A lysine on one strand of cuticular protein 47Eg, from Drosophila melanogaster, offers an antibody two kinds of chemistry: a charged tip to pair with and a hydrocarbon stem to lean on. Here an antibody Fv, made of heavy (HC) and light (LC) variable domains, is modelled across that lysine and the surrounding strands. All structures and binding changes described are computational predictions, not observations.

Target sequence: NEDANVLRAEQQVNVDGFAYAVELDNSVNVQQKGDLNGEEWVVKGSQSWTSPENVPVSIQYIADANGYQVVSANPPLPTPPPIPEAIQRSLEYIAAHPPSQ

Starting design: VH: QVQLVQSGAEVKKPGSSVKVSCKASGGTDSEHSTHWVRQAPGQGLEWMGEIIPLFGFVDYNQRFKGRVTITADESTSTAYMELSSLRSEDTAVYYCARFDFLFLQGDGDIWGQGTLVTVSS VL: DIVMTQTPLSLSVTPGQPASISCRSSQSLSLIFFKGTMHWYLQKPGQSPQLLIYEITQRASGVPDRFSGSGSGTDFTLKISRVEAEDVGVYYCMQDMYIPPTFGQGTKLEIK

Computed backbone of the complex, before any changes:
């Protein structure tokens, strides 16, 4: 994979939820929100990018106590571009460590 | 173009249950969420929960904890909301609505016509 | 839950005059390019709610350009540059950045 640079990144983190949006210079756009509903986290998100064949791709997903599920993908493509490691660590940290206050 | 058609008005006694249906018609109804929102007379709107039938995902407003059950029948493109242990405060118009699945795409939502549920002794 | 507070709760406006409705959230909804932060709905008499403005500023399909939205953080505004008779109804702001999604208490707009 080619290295990608972050063009824009925003996040807001609160006790009961978080939201972020990230745009990379390789056409990847990621949006995600997480909510603590009762004692269970529900995370919803979307990713979009342009494939190496110049085809627009998008996926929408949900993650909860039952795991990660892709709810919508259009069109299916062999492999989506990977999320940069720094962004992936940020996503994992936020989902695993909600704000205490 | 999809339309949401809800079941008719109901009159219920306190302590009973009601089940409101919401049928999608006029299009293909795969991979969409259905939300339930209620409006007490002269009051504002209150979100109750959502369902994404293909994945068995259901989420509820904790305010209704234990009293609301949202289900769907994919073969008939119909979602259901059941509210149990009814109280007079549950008198309201109940709407189903189809937003973008994730609240991340806000254009083009669709609402059912509403179902009046009256709870009286 | 995030509380959305609307002011005023009632408006009486002469046709052709501007109107402005404010909505304040109890917590910041401050992301600039995040979709799904807050929206405006119109419920005309006897009808279901309908989307008017999404993502703070974006007009829903078929909504006239006399409607505009603005704001950030905790303070949001819906403006109608010239009120027409068809604009009567109750306007609601709604946030869906955090669960549960919550609505403001509504602003009734009337023509005088």
């Amino acid at each position: 994979n080619e290295d990608a640079n972050v063009l824009r990144a925003e996040q807001q983190v609160n006790v009961d939820g978080f939201a972020y949006a990230v745009e990379l210079d390789n056409s990847v756009n990621v949006q995600q929100k997480g909510d603590l509903n009762g004692e269970e986290w529900v995370v919803k998100g979307s990713q979009s990018w342009t494939s190496p064949e110049n085809v627009p791709v998008s996926i929408q997903y949900i993650a909860d106590a039952n795991g990660y599920q892709v709810v919508s993908a259009n069109p299916p493509l062999p492999t989506p571009p990977p999320i940069p490691e720094a962004i992936q660590r940020s996503l994992e940290y936020i989902a695993a460590h909600p704000p205490s206050q | 173009q999809v339309q949401l058609v809800q079941s008719g008005a109901e009159v219920k006694k306190p302590g009973s249950s009601v089940k409101v249906s919401c049928k999608a018609s006029g299009g293909t109804d795969s991979e969409h969420s259905t939300h339930w929102v209620r409006q007490a007379p002269g009051q504002g709107l209150e979100w109750m929960g959502e369902i994404i039938p293909l994945f068995g995902f259901v989420d509820y407003n904790q305010r209704f904890k234990g009293r609301v059950t949202i289900t769907a029948d994919e073969s008939t493109s119909t979602a259901y909301m059941e509210l149990s242990s009814l109280r007079s405060e549950d008198t309201a118009v109940y709407y189903c609505a189809r937003f973008d699945f994730l609240f991340l795409q806000g254009d083009g939502d669709i609402w059912g016509q509403g179902t009046l549920v009256t709870v009286s002794s | 839950d995030i509380v959305m507070t609307q002011t005023p709760l009632s408006l009486s406006v002469t046709p052709g005059q501007p109107a402005s409705i404010s909505c304040r959230s109890s917590q910041s909804l401050s992301l600039i390019f995040f979709k799904g932060t807050m929206h405006w709905y119109l419920q005309k008499p006897g009808q279901s709610p309908q989307l008017l403005i999404y993502e703070i500023t974006q007009r829903a399909s078929g909504v006239p350009d006399r409607f505009s939205g603005s704001g950030s953080g905790t303070d949001f505004t819906l403006k109608i540059s010239r009120v027409e008779a068809e604009d009567v109804g109750v306007y609601y702001c709604m946030q869906d950045m955090y669960i549960p999604p919550t609505f403001g208490q509504g602003t009734k707009l009337e023509i005088k």

Numbering runs sequentially along each chain, and residues without HC or LC belong to the target. The lysine, Lys44, forms a salt bridge with HC Glu50 and lies against HC Phe57 and HC Leu102. The heavy chain also covers nonpolar Val42, Ile62 and Val71, while the light chain makes backbone hydrogen bonds to Glu10, Gln12, Gln31, Lys33 and Asp35. This is the first working design.

The first variant changes HC Phe101 to Asn, HC Leu104 to His, LC Ile32 to His and LC Lys35 to Ser. In CDR-H3, HC Phe101 covers Gln60, Tyr61, Ile62 and Val71, while HC Leu104 has no stable partner; the two CDR-L1 backbones bond to Glu10 and Gln31. The variant ranks about the same and is set aside. HC Asn101 only grazes Gln60, but both new LC side chains add hydrogen bonds, perhaps offsetting the lost packing.

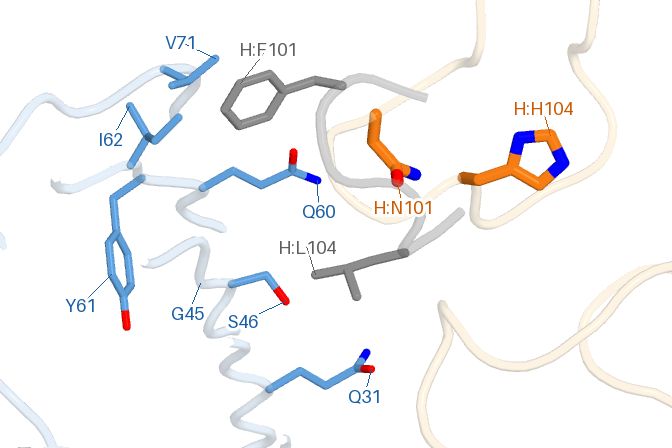
HC Phe101 to Asn and HC Leu104 to His near Gln60, Ile62 and Val71, with old side chains gray, new ones orange and target residues blue. Each close-up shows one of several predicted models, with close polar atoms joined by dashes; the description keeps to bonds found in a majority of the models.

LC Phe33 to Asn removes a CDR-L1 ring that spreads over Arg8, Ala9, Glu10, Ala21 and Val22. This replacement is predicted to strengthen binding and enters the working design. The amide hydrogen-bonds to Asn29, and CDR-H2 gains backbone bonds to Asn66 and Gln69. The benefit may come from the new polar contact or from that wider adjustment.

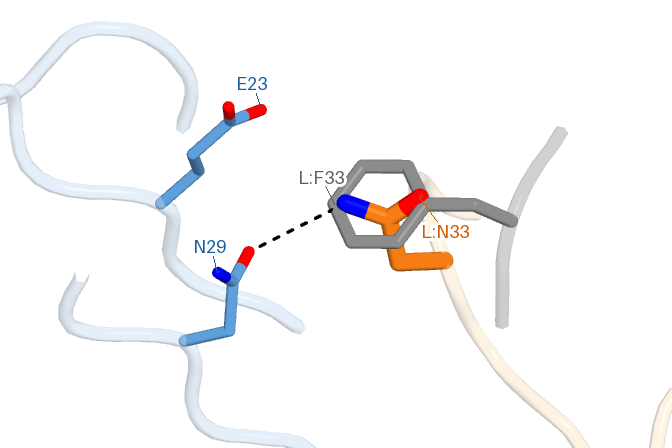
LC Phe33 to Asn near Glu23 and Asn29, with the old binder overlaid on the new pose.

The next variant combines HC Phe55 to Val, HC Leu104 to Val, LC Asn33 back to Phe and LC Tyr98 to His. HC Phe55 rests on Gln69 and Val71, HC Leu104 is free, LC Asn33 bonds to Asn29, and LC Tyr98 meets Gln12, Phe18 and Ala19. It ranks better, and all four replacements are carried forward. HC Val55 keeps the ring's contacts, LC Phe33 regains its patch, and LC His98 in CDR-L3 hydrogen-bonds to Asp35. A donor facing that carboxylate plausibly helps, though its share cannot be separated.

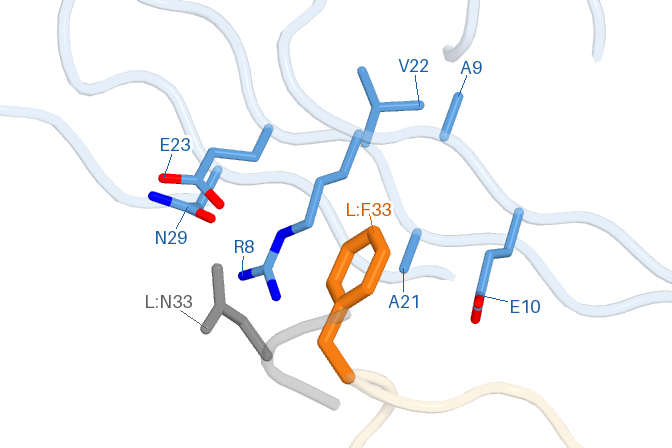
LC Asn33 to Phe among Arg8, Glu10, Ala21, Val22 and Asn29.

HC Asp59 to Gln, HC Phe101 to Ile, LC Lys35 to Gln and LC Ile99 to Lys come together. HC Asp59 bonds to Asn37, HC Phe101 now lacks a stable contact, LC Lys35 holds Gln31, and LC Ile99 sits against Asp35, Asn37 and Val42. The result is expected to be a weaker binder. The pose shifts, hydrogen bonds to Asn37 disappear, and LC Lys99 lands near Lys44, suggesting repulsion between positive charges.

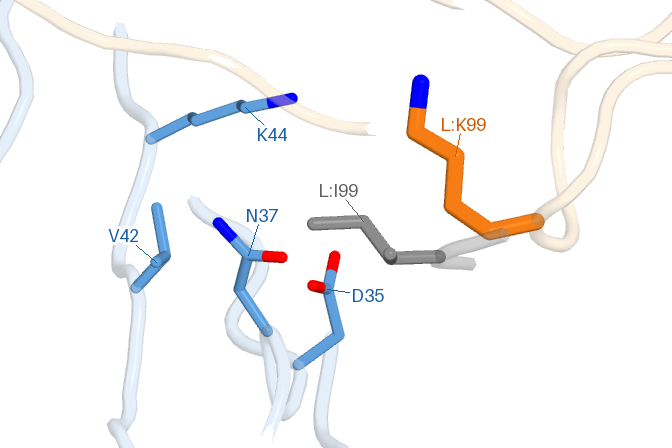
LC Ile99 to Lys beside Asp35, Asn37, Val42 and Lys44.

Another variant takes HC Phe101 to Pro, HC Leu102 to Asn, LC Ile32 to Glu and LC His98 to Phe. Of these, HC Leu102 touches Lys44 and Gln60, LC Ile32 bonds to Glu10, and LC His98 to Asp35. It ranks worse. HC Asn102 bonds to Gln60 but leaves Lys44, and LC Phe98, whose ring has no donor, trades Asp35 for Asn14. Either loss could contribute.

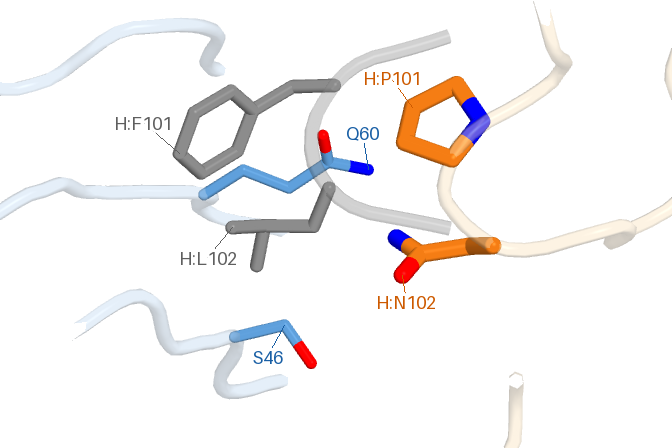
HC Leu102 to Asn and HC Phe101 to Pro near Ser46 and Gln60, with the old binder overlaid on the new pose.

HC Leu102 to Asn is then joined by HC Phe57 to His, LC Phe33 to Asn and LC Ile99 to Leu. Both original HC residues lean on Lys44, LC Phe33 covers the Ala21 patch, and LC Ile99 meets Asp35, Asn37 and Val42. Binding is predicted to weaken. HC His57 bonds to Asp64, LC Asn33 bonds to Glu23, and LC Leu99 preserves its predecessor's contacts. Both HC positions leave Lys44, a loss the new bonds apparently do not repay.

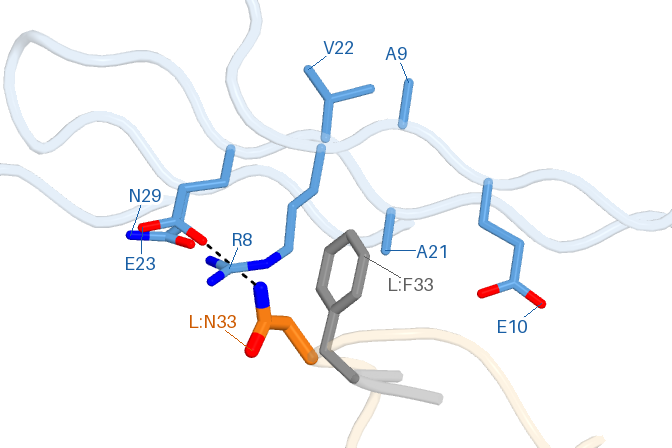
LC Phe33 to Asn near Arg8, Glu10, Ala21 and Glu23.

HC Val55 to Leu, HC Leu102 to Gln, LC Phe33 to His and LC His98 to Tyr alter, respectively, contacts with Gln69 and Val71, Lys44 and Gln60, the Ala21 patch, and Asp35. This variant ranks far worse. It cannot be placed reliably on the target, so contacts offer no explanation.

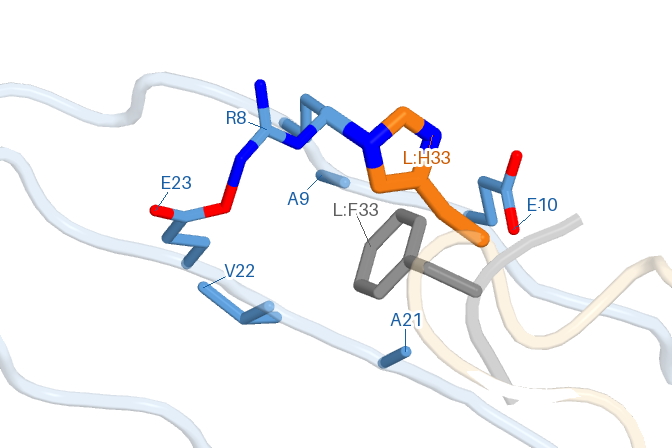
LC Phe33 to His, with Arg8, Glu10, Ala21 and Glu23.

Next come HC Phe101 to Asn, LC Phe33 to Val, LC Lys35 to Gln and LC Met97 to Tyr. Beforehand, LC Phe33 covers its patch, LC Lys35 holds Gln31, and LC Met97 brushes Gln12, Ala19, Lys33 and Asp35. A weaker binder is expected. LC Tyr97 makes a backbone bond to Lys33, but LC Val33 reaches only Glu10 and Ala21, LC Gln35 releases Gln31, and HC Gln62 leaves Asn37. The cost may be spread among these losses.

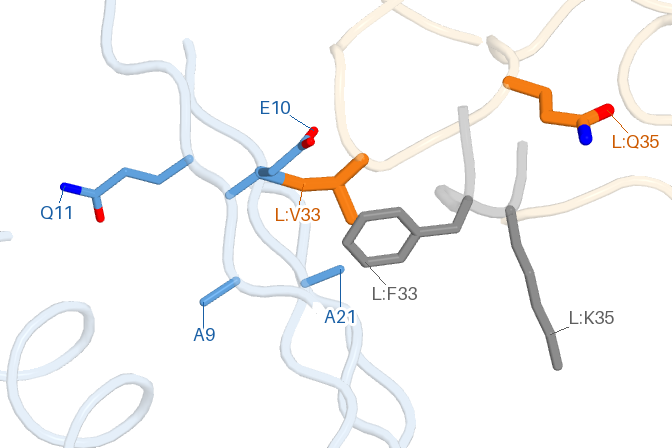
LC Phe33 to Val and LC Lys35 to Gln near Glu10 and Ala21, with the old binder overlaid on the new pose.

LC Met97 to Tyr recurs with HC Glu31 to Ile, HC Phe103 to Asp and LC Ser28 to His. HC Glu31 skims Val71 and Ser72, HC Phe103 lies on Lys33, and the LC Ser28 backbone bonds to Gln12. The combination ranks worse. HC Asp103 forms no lasting pair with Lys33 despite its opposite charge, and LC His28 loses the Gln12 bond. These losses, or the bulk of the tyrosine, may be responsible.

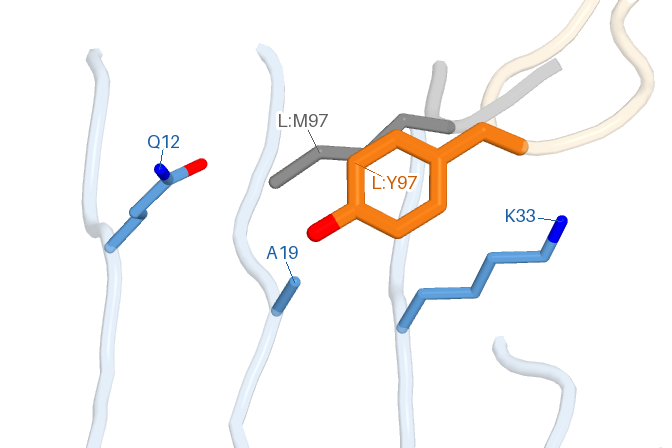
LC Met97 to Tyr beside Gln12, Ala19 and Lys33.

On its own, HC Phe57 to His changes the CDR-H2 ring lying across Val42, Lys44 and Ile62. Predicted binding is essentially unchanged, and phenylalanine stays. Histidine keeps Val42 and Ile62 and exchanges Lys44 for a hydrogen bond to Asp64, apparently an even trade here.

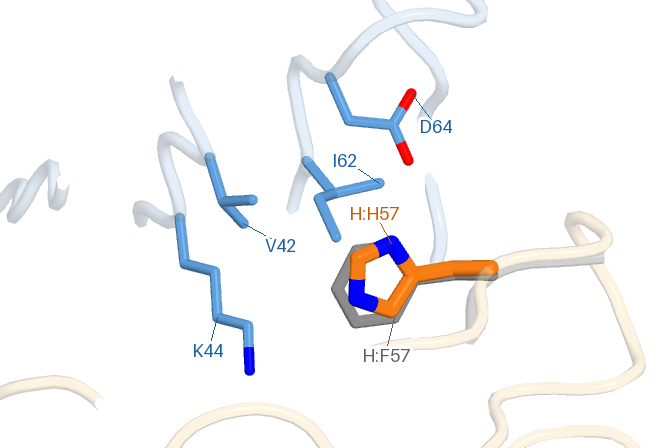
HC Phe57 to His among Val42, Lys44, Ile62 and Asp64.

HC Leu54 to Thr alters a CDR-H2 residue with no persistent target contact. The variant ranks level with the working design and is not kept. Threonine finds no partner either, which probably explains the indifference.

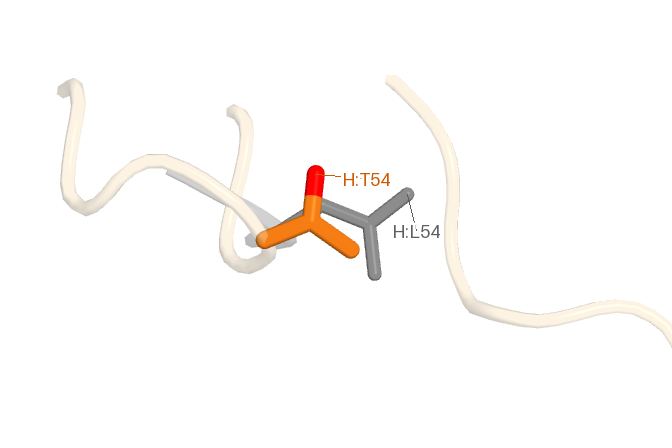
HC Leu54 to Thr, with no target residue close enough to draw.

A further variant changes HC Glu31 to Asn, HC Phe57 to His, HC Phe101 to Pro and LC Phe33 to Asn. Only HC Phe57, by Lys44, and LC Phe33, over the Ala21 patch, start with firm contacts. The ranking hardly moves, and the working design stands. HC His57 bonds to Asp64, HC Pro101 meets Val71, and LC Asn33 bonds to Glu23. Comparison with the earlier variant sharing this histidine and LC asparagine suggests that retaining HC Leu102 matters.

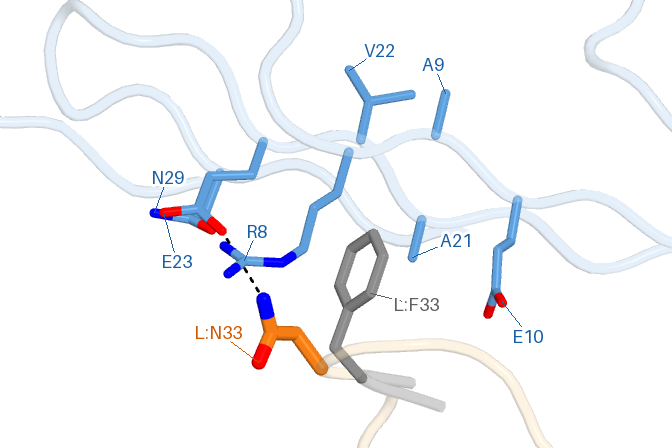
LC Phe33 to Asn near Glu10, Ala21, Glu23 and Asn29.

LC Phe33 to Arg puts a charge where the ring touches Arg8, Ala9, Glu10, Ala21 and Val22. Comparable binding is predicted, and the replacement is not adopted. Arginine lies against Arg8 despite their like charges, while CDR-H3 gains contact with Ile62. The ring's broad footprint therefore seems dispensable.

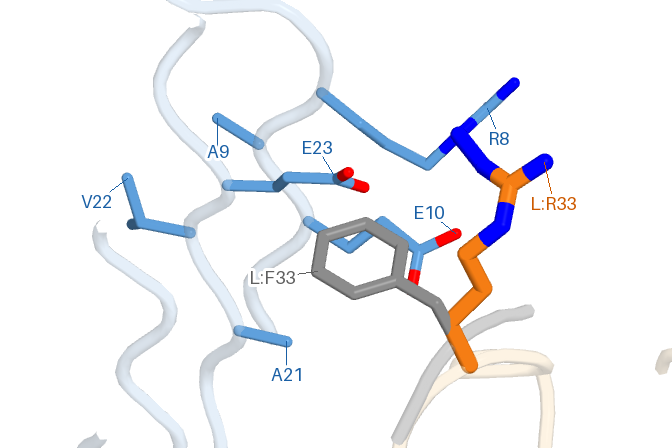
LC Phe33 to Arg near Arg8, Glu10 and Glu23.

HC Phe57 to His and HC Phe101 to Pro now accompany LC Ser30 to Thr and LC Ile99 to Leu. HC Phe57 and LC Ile99 share Val42 among their contacts; the other two have no regular partner. This variant ranks about the same and is left behind. HC His57 again finds Asp64, HC Pro101 touches Val71, and LC Leu99 keeps Asp35 and Asn37. HC Asp59 swaps Asn37 for a salt bridge with Lys44, so gains and losses may cancel.

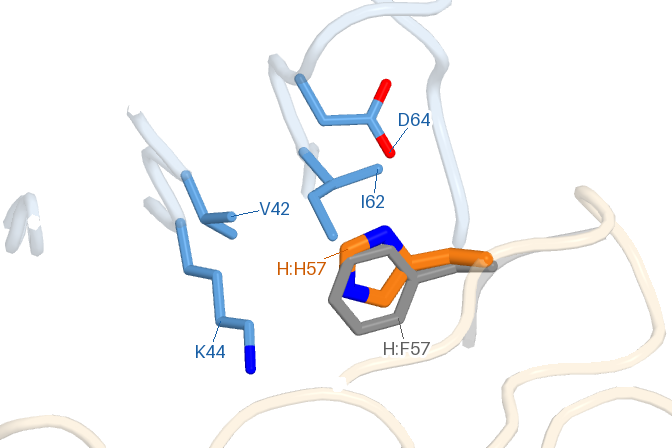
HC Phe57 to His beside Val42, Lys44, Ile62 and Asp64.

The following variant takes HC Glu31 to Asn, HC Phe101 to Ala, HC Phe103 to Leu and LC Met97 to Leu. HC Phe103 rests on Lys33, while the others touch the target lightly at most. It ranks slightly better and becomes the working design. HC Asn31 bonds to the Val71 backbone, HC Leu103 moves to Gln60, and the unchanged HC Leu102 gains Ile62 and Val71. Smaller neighbours may let that leucine settle onto nonpolar surface, although no replacement is tested alone.

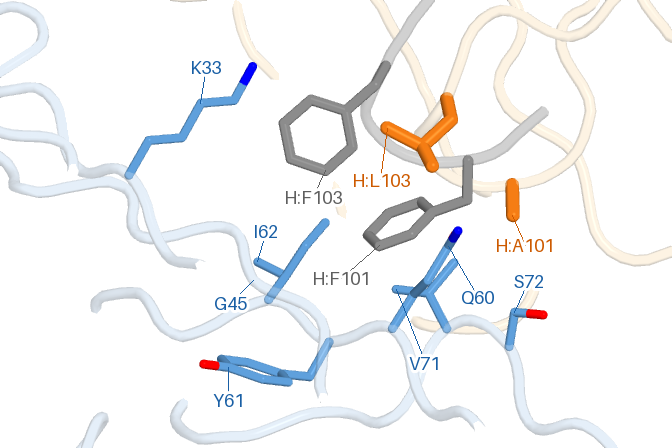
HC Phe103 to Leu and HC Phe101 to Ala near Lys33, Gln60, Ile62 and Val71.

HC Phe57 to His, HC Leu102 to Asn, LC Ile32 to Glu and LC Lys35 to Pro follow. HC Leu102 now spans Lys44, Gln60, Tyr61, Ile62 and Val71, HC Phe57 shares Lys44 and Ile62, and the LC backbones bond to Glu10 and Gln31. The set is predicted to weaken binding. HC Asn102 scarcely reaches Gln60, LC Glu32 brings negative charge beside Glu10, and LC Pro35 loses the Gln31 backbone bond. Each is a plausible cost.

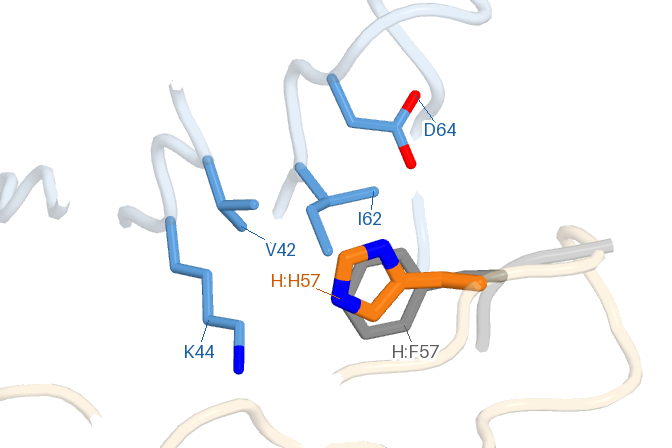
HC Phe57 to His, with Val42, Lys44, Ile62 and Asp64.

HC Phe57 to His is then made alone in this working design, where the ring still covers Val42, Lys44 and Ile62. It ranks slightly worse. The Asp64 bond forms, but histidine leaves Lys44 and HC Leu102 loses Ile62, hinting that phenylalanine supports the neighbouring packing.

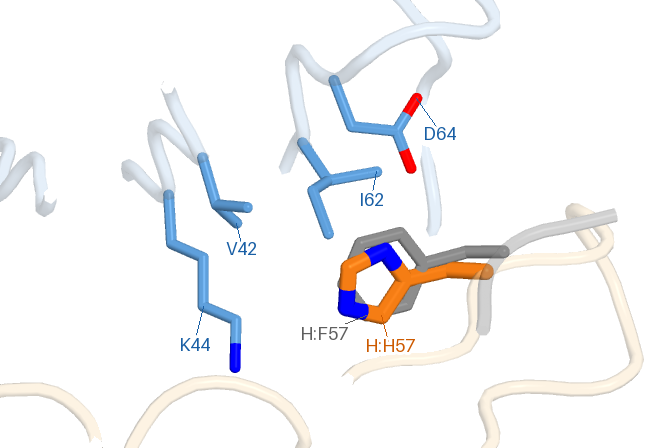
HC Phe57 to His near Val42, Lys44, Ile62 and Asp64.

LC Ile99 to Leu reshapes the CDR-L3 side chain against Asp35, Asn37 and Val42. No appreciable change in binding is predicted, so isoleucine remains. Leucine loses Val42 but keeps Asn37 and the backbone bond to Asp35, which appears sufficient.

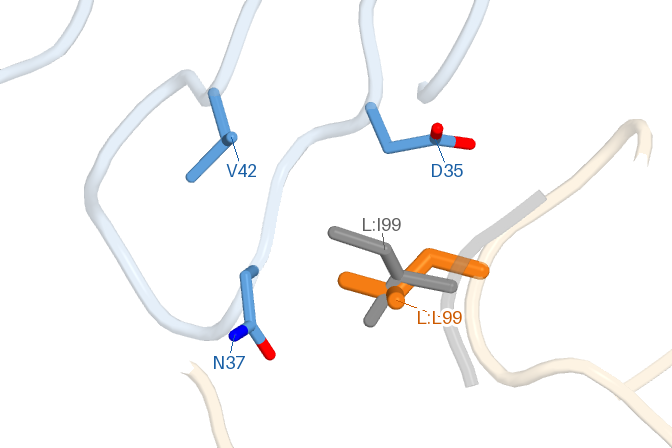
LC Ile99 to Leu beside Asp35, Asn37 and Val42.

The best design overall carries HC Asn31, HC Val55, HC Ala101, HC Leu103, HC Val104, LC Leu97 and LC His98. It is expected to be a far stronger binder than the starting design, with moderate confidence in its modelled interface.

Final design: VH: QVQLVQSGAEVKKPGSSVKVSCKASGGTDSNHSTHWVRQAPGQGLEWMGEIIPLVGFVDYNQRFKGRVTITADESTSTAYMELSSLRSEDTAVYYCARFDALLVQGDGDIWGQGTLVTVSS VL: DIVMTQTPLSLSVTPGQPASISCRSSQSLSLIFFKGTMHWYLQKPGQSPQLLIYEITQRASGVPDRFSGSGSGTDFTLKISRVEAEDVGVYYCMQDLHIPPTFGQGTKLEIK

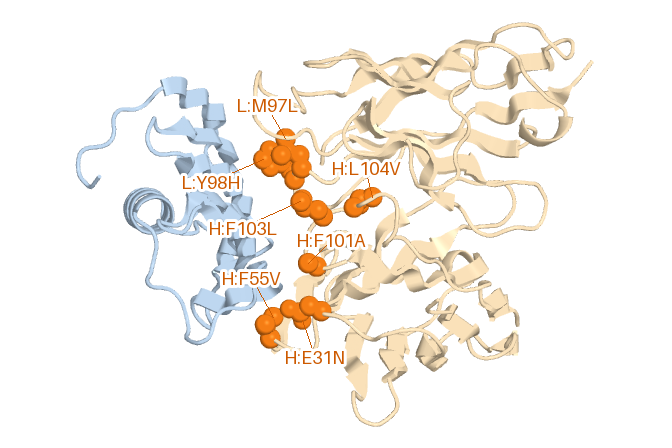
The final complex, with the target pale blue, the binder pale orange and side chains that differ from the start as orange spheres.

The predictions favor nonpolar cover over Val42, Ile62, Val71 and the stem of Lys44, supplied by HC Leu102 and HC Phe57, with HC Glu50 pairing the lysine's charge. Histidine at HC 57 is at best an even trade, whereas HC 55, HC 101 and HC 103 need no aromatic ring. Around Asp35 and Asn37, the favored design has a hydrogen-bonding histidine at LC 98 and an aliphatic residue at LC 99. It also keeps the CDR-L1 backbone bonds to Glu10, Gln12 and Gln31, while LC 33 accepts phenylalanine, asparagine or arginine.

The main cautions are inferred from combined replacements. Every variant with a polar amide at HC 102 ranks worse, as does every one with tyrosine at LC 97, glutamine or proline at LC 35, glutamate at LC 32 beside Glu10, or lysine at LC 99 beside Lys44.